Shaping a nanobody against a KaiB domain protein

How can a binder grip a site made largely of loops, where nonpolar side chains lie among polar groups that need hydrogen-bond partners once water is displaced? That is the problem posed by this KaiB domain-containing protein from Magnetospirillum. All structures and changes in binding described here are computed, not measured.

Target sequence: MSGKFELYVAGGAINSQTARRNLETAMARMNGGGEVEVIDVLADPKRALAAGILLTPALVRRQPKPVGMLLGTLTDHEVLLAFIRPADTP

Starting nanobody: DVQLVESGGGLVQPGGSLRLSCAYSGSIYGISSVDWYRQAPGKERELVAGIVIGSPGIADSTNYADSVKGRFTISRDSAKNTVYLQMNSLKPEDTAVYYCNAIQYLEDTDAVYWGQGTQVTVSS

The two are predicted to dock like this:
Amino acid sequence: MSGKFELYVAGGAINSQTARRNLETAMARMNGGGEVEVIDVLADPKRALAAGILLTPALVRRQPKPVGMLLGTLTDHEVLLAFIRPADTP
Amino acid sequence: DVQLVESGGGLVQPGGSLRLSCAYSGSIYGISSVDWYRQAPGKERELVAGIVIGSPGIADSTNYADSVKGRFTISRDSAKNTVYLQMNSLKPEDTAVYYCNAIQYLEDTDAVYWGQGTQVTVSS
Repeated sequence: MSGKFELYVAGGAINSQTARRNLETAMARMNGGGEVEVIDVLADPKRALAAGILLTPALVRRQPKPVGMLLGTLTDHEVLLAFIRPADTP
Repeated sequence: DVQLVESGGGLVQPGGSLRLSCAYSGSIYGISSVDWYRQAPGKERELVAGIVIGSPGIADSTNYADSVKGRFTISRDSAKNTVYLQMNSLKPEDTAVYYCNAIQYLEDTDAVYWGQGTQVTVSS
């Protein structure tokens, strides 16, 4: 089952652009990396509030369980790869 | 914490003018942008005008939604920690709650702050 992720960003802020780039790189390295929805908290503040997002960028893993979150620019590539890895990947 | 206080909203006739103010206070170090958004009933919140605050020696930069270019002017008074939105040639479609937004750079994250909003109503 492919993963489901949400990346919360603040418009074009540099930290948000960095996280998008790092996530894109990590997904490209993974076979079957999953679905990513990008949510701009400035355009949809109610959705960000409902998800409990106070700081951006924030990467939320909805699938696979358990639900998890990474904050910041996603610079630690090995932590990011482990976070997004499909549950059945050997 | 950063506090944002909007003022200057009200009722105005088409073609009229208003000046909105957004005063930011508290732990304001690292604020990198202060923007005006608006939200009309049933619509998503949309950017109206914004200021990216320049580093020392670098001028601020501004941007505008196409629908307000030439009518609205955003400006900043750094001594007063206040951003202004001068709204001229107001139209009924400008009717909305106007929100001040600030982004604060916190190393590898950003904090996002909103004011409570100020109503602008353009009606004859």

Numbering is sequential along each chain, not by an antibody scheme. Initially, the binder's framework residues Tyr37, Arg45 and Trp114 cover target Leu42 and Pro45, while its CDR3 loop gathers around target Asn15. Each trial mutates the template, meaning the best design so far.

Q: What does D108L/D110M do in CDR3?

A: The predicted effect is strongly negative. In the template, Asp108 skims the target, while Asp110 rests against target Asn15, hydrogen-bonds to it and pairs backbones with target Thr56. With both made nonpolar, the binder cannot be placed reliably, perhaps because that polar network is disturbed.

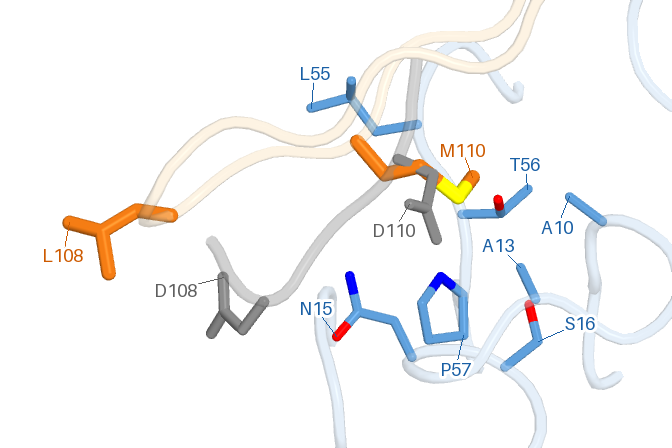
D108L/D110M laid onto the template's pose near target Asn15 and Thr56, with old side chains gray, new ones orange and target residues blue. In every panel, a dashed line is a polar contact in that particular model; a bond that most other predictions lack is treated as absent in the text.

Q: How does T109I/D110N fare in the same loop?

A: Its predicted effect is negative. Binder Thr109 has a backbone hydrogen bond with target Asn15 and leans on target Leu71. Isoleucine removes its hydroxyl, and asparagine removes the neighboring charge. The resulting pose is uncertain, and either change could be responsible.

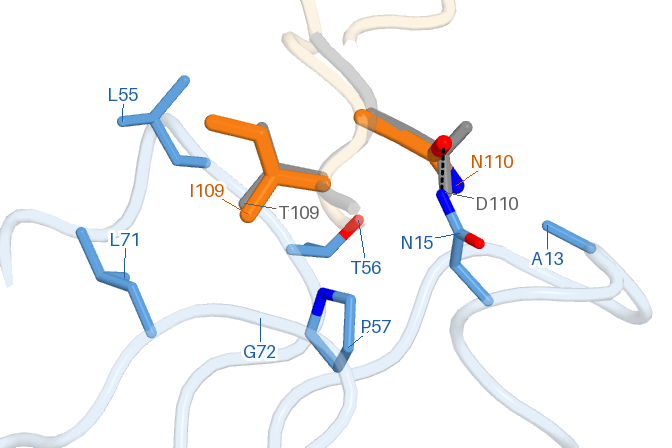
T109I/D110N near target Asn15, Thr56 and Leu71.

Q: What about T109N alone?

A: The prediction is strongly negative, with no dependable pose. Asparagine is polar but lacks threonine's methyl group and branching near the backbone, suggesting that shape matters beside target Asn15 and Leu71.

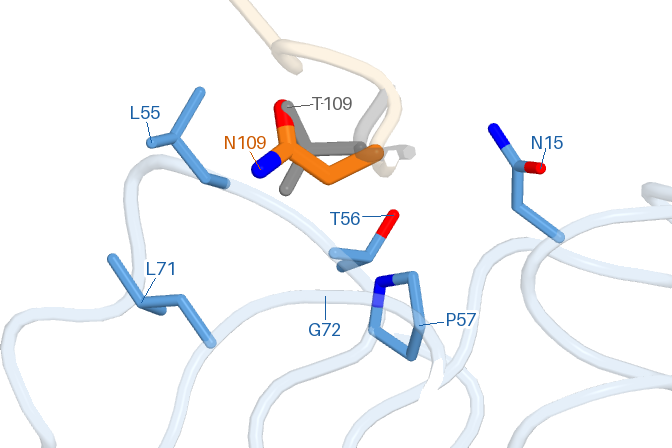
T109N near target Asn15, Leu55 and Leu71.

Q: What follows from N101R, at the base of CDR3?

A: A large negative effect is predicted. Binder Asn101 just grazes target Leu42. A long, charged arginine may be hard to accommodate beside that leucine, though the variant's placement is too uncertain to tell.

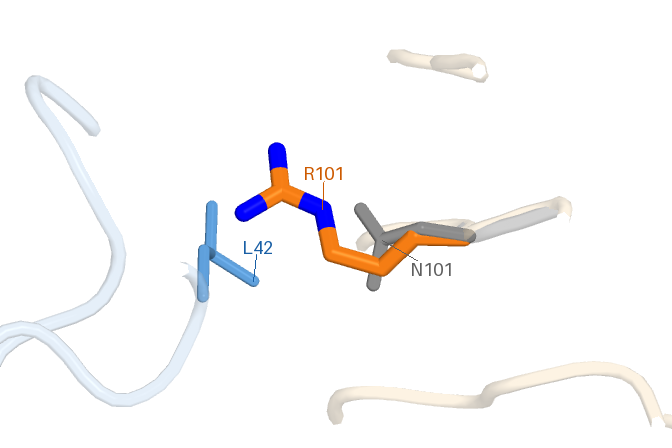
N101R laid onto the template's pose beside target Leu42.

Q: How does Y105Q in CDR3 compare?

A: The predicted effect is positive, and this variant becomes the template. Tyr105 lies against target Asn15, whereas the smaller glutamine only brushes it. Binder Glu107 also loses its backbone hydrogen bond with Asn15, and binder Val112 its packing against target Val41. These losses do not explain the gain.

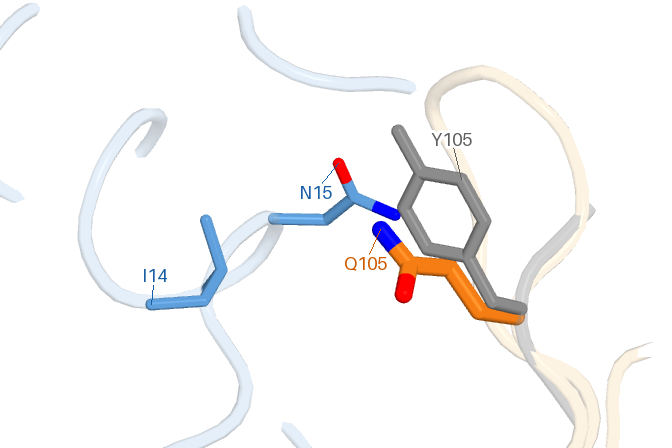
Y105Q beside target Ile14 and Asn15.

Q: What happens with L106K/T109G in CDR3?

A: The effect on predicted binding is strongly negative. In this template Leu106 lightly meets target Asn15 and Leu55, and Thr109 rests on Leu55. Lysine adds charge near that leucine and glycine removes a packing side chain; either might account for the unsettled pose.

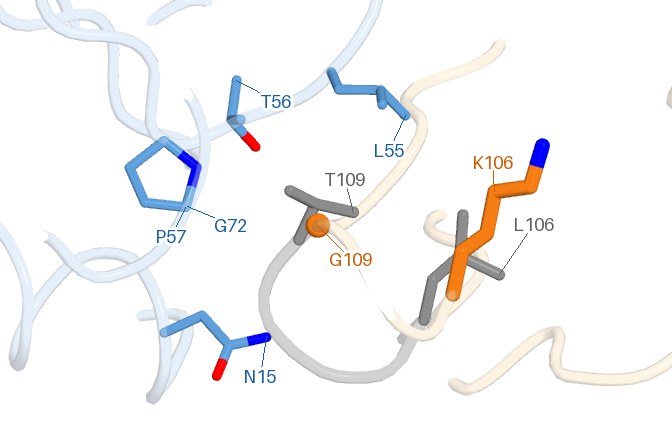
L106K/T109G near target Asn15 and Leu55.

Q: And D108H/D110S?

A: This is strongly negative in the prediction. Both CDR3 carboxylates disappear, and no reliable arrangement emerges. Serine may be too short to reproduce Asp110's hold on target Asn15, but its effect is not isolated.

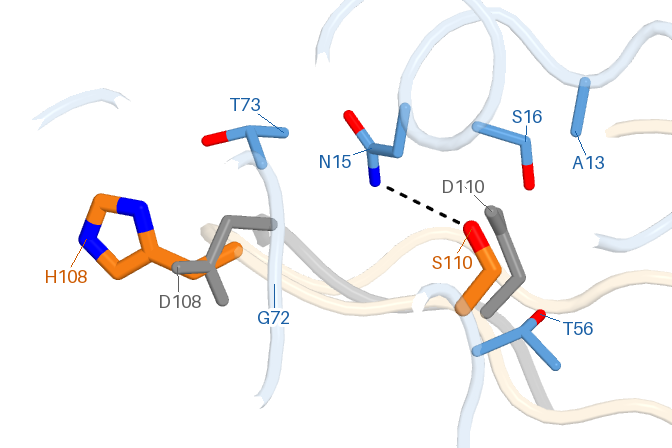
D108H/D110S near target Asn15, Thr56 and Thr73.

Q: What does D110M do by itself?

A: Its predicted effect is large and negative. This mutation alone is enough to leave the pose in doubt. Methionine is a poor hydrogen-bond partner, which supports the inference that binder Asp110's polar contact with target Asn15 anchors the loop.

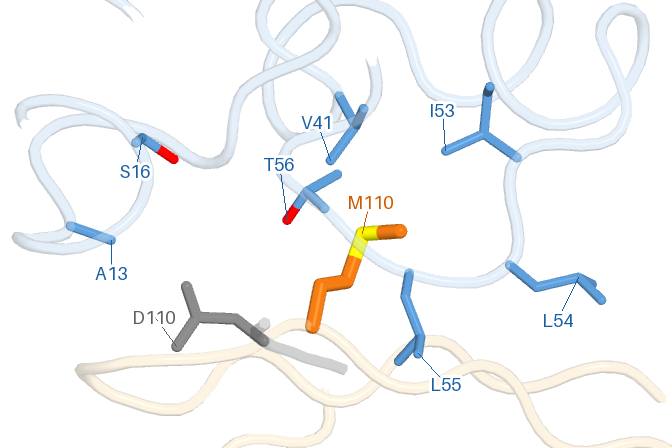
D110M near target Ala13, Leu55 and Thr56.

Q: How does the CDR3 pair I103K/D108Y perform?

A: The computed effect is strongly negative. Binder Ile103 sits at the edge of target Ala10 and Leu42, where lysine would bring charge to a nonpolar surface. Tyrosine adds bulk near target Gly72 and Thr73. Without a trustworthy pose, both explanations remain tentative.

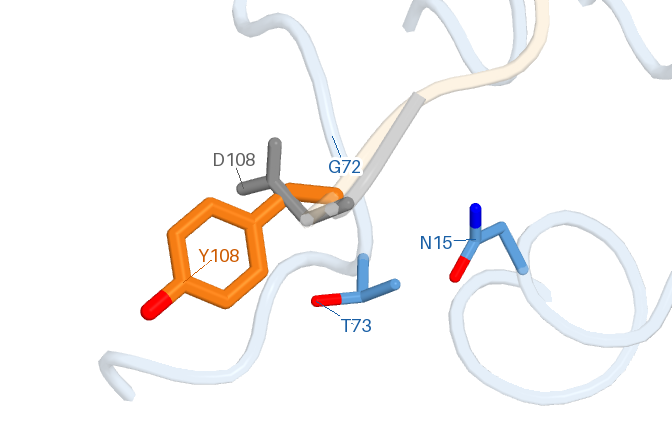
D108Y near target Asn15, Gly72 and Thr73.

Q: What comes of I103V/Q105T?

A: A negative effect is predicted. The shorter Val103 loses steady contact with the target, while Thr105, like glutamine, only grazes target Asn15. Binder Asp110 also loses its hydrogen bond to Asn15, a plausible contributor to the decline.

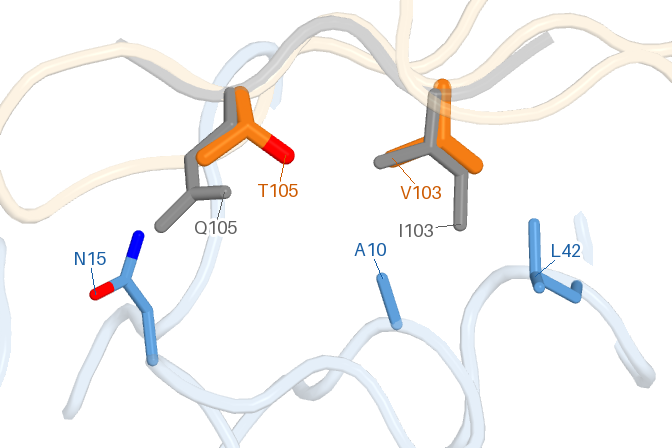
I103V/Q105T near target Ala10, Asn15 and Leu42.

Q: What about Q105A/T109Y?

A: The prediction is strongly negative, and the binder's position becomes unclear. Alanine trims a side chain with little target contact, while tyrosine puts a large ring where Thr109 fits against target Leu55. Crowding is possible, though the mutations are not separated.

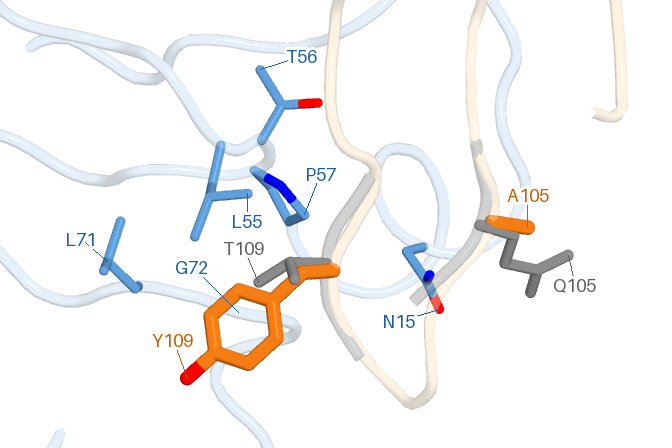
Q105A/T109Y near target Asn15 and Leu55.

Q: What does E107S do in CDR3?

A: The predicted effect is about neutral, so the template stays. Glu107 only brushes target Asn15, whereas serine gains a backbone hydrogen bond with it. Binder Arg45 also pairs backbones with target Ala43. Extra hydrogen bonds need not pay, since they replace bonds to water.

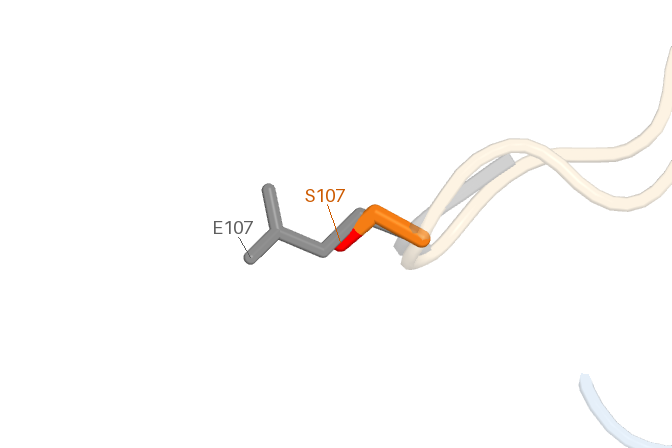
E107S, with no target residue near enough to be drawn.

Q: How does D108Y fare alone?

A: Its predicted effect is negative. Tyrosine keeps aspartate's glancing contacts with target Asn15, Pro57, Gly72 and Thr73, so contacts do not explain the loss. The drop is smaller than with I103K/D108Y, suggesting that lysine adds harm in that pair.

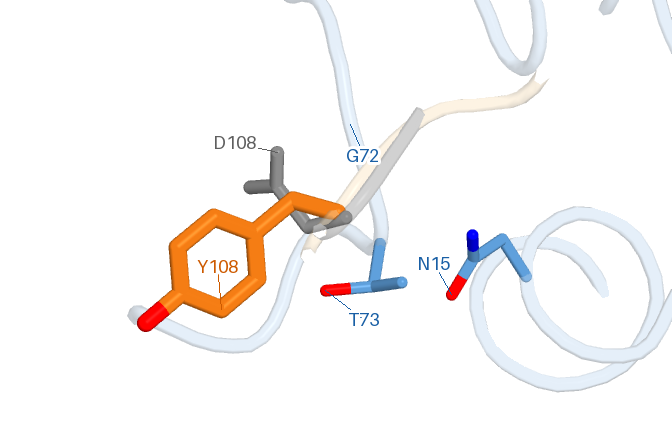
D108Y beside target Asn15, Gly72 and Thr73.

Q: And D108T?

A: The predicted effect is negative, although binder Thr108 gains a backbone-to-backbone hydrogen bond with target Thr73. Since tyrosine and threonine both fall short, aspartate's charge or its influence on loop shape may matter.

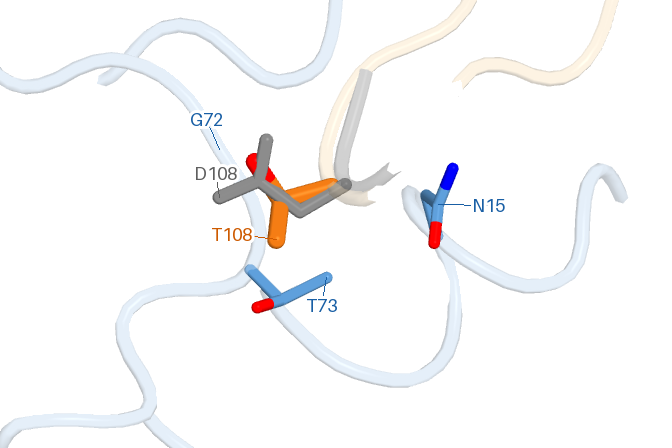
D108T beside target Asn15, Gly72 and Thr73.

Q: What happens with T109L/D110Y?

A: A strongly negative effect is predicted. Both original residues hydrogen-bond with target Asn15, and their bulkier, less polar replacements yield no convincing pose. They probably fit poorly around that amide and the backbone of target Thr56.

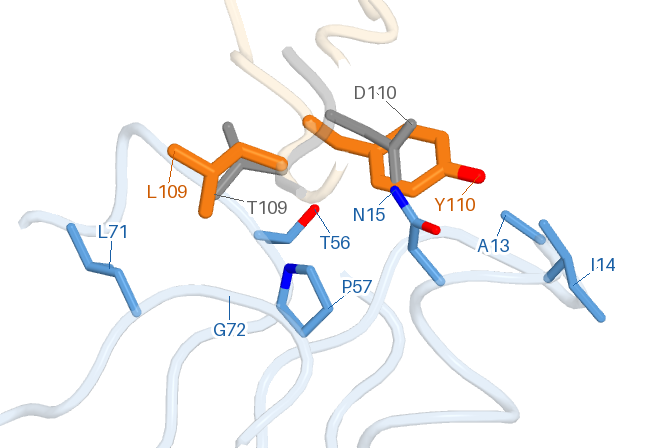
T109L/D110Y near target Asn15, Thr56 and Pro57.

Q: How does I103L/E107G compare?

A: The predicted effect is positive, and both mutations join Y105Q in the template. Leu103 settles against target Ala10, which isoleucine only grazes. Gly107 gains a backbone hydrogen bond with target Asn15, and binder Asp108 closes onto target Thr73. Leucine's different branching and glycine's flexibility may help seat the loop, but neither can be credited alone.

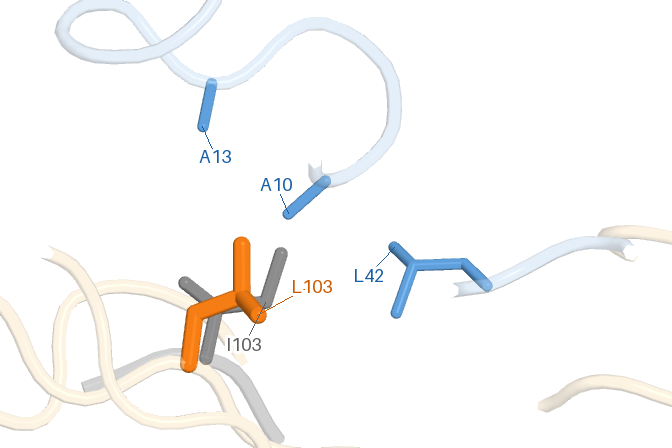
I103L near target Ala10, Ala13 and Leu42.

Q: What does V52T/V112A do, spanning CDR2 and CDR3?

A: Its predicted effect is positive, and both mutations are kept. Binder position 52 has no stable target contact before or after. Ala112 touches target Leu42 less than valine does, while binder Asn101 and Leu103 now press against it. The smaller side chain may let them approach, though a contribution from Thr52 cannot be excluded.

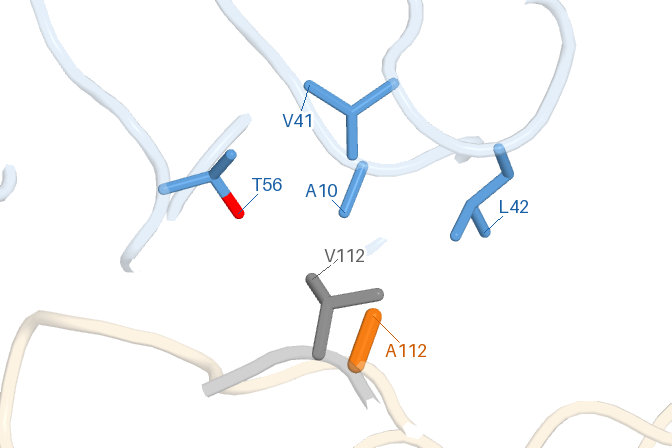
V112A near target Ala10, Val41 and Leu42.

The best design carries V52T/I103L/Y105Q/E107G/V112A. Its predicted improvement over the start is large, and its interface is modelled with confidence.

Final sequence: DVQLVESGGGLVQPGGSLRLSCAYSGSIYGISSVDWYRQAPGKERELVAGITIGSPGIADSTNYADSVKGRFTISRDSAKNTVYLQMNSLKPEDTAVYYCNALQQLGDTDAAYWGQGTQVTVSS

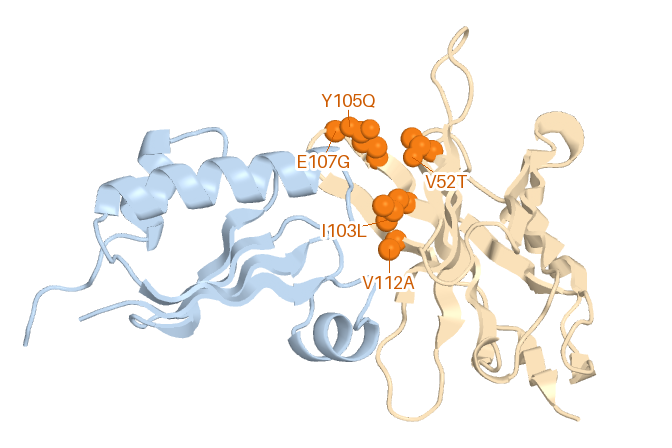
The final complex, with the target pale blue, the binder pale orange and the mutated side chains as orange spheres.

The predictions favor a compact polar grip on target Asn15. Keep binder Asp110, which bonds to Asn15 and the backbone of target Thr56, and Thr109, which combines a backbone bond to Asn15 with packing on target Leu55. Binder Gly107 adds another backbone bond, and aspartate is the preferred residue tried at 108, beside target Gly72 and Thr73.

They also favor close, uncharged packing around target Leu42, supplied by binder Tyr37, Asn101, Leu103 and Trp114, with Leu103 also reaching target Ala10. Binder Arg45 extends the interface over target Ala43 and Pro45, while binder Glu44 remains near target Asp44, a possible repulsion left untested. Glutamine is preferred to tyrosine at binder position 105, and a small residue at 112 is compatible with this fit.

The predictions argue against positive charge at binder positions 101 and 103, against the replacements tried at 108 through 110, and against assuming that an added hydrogen bond makes a better design.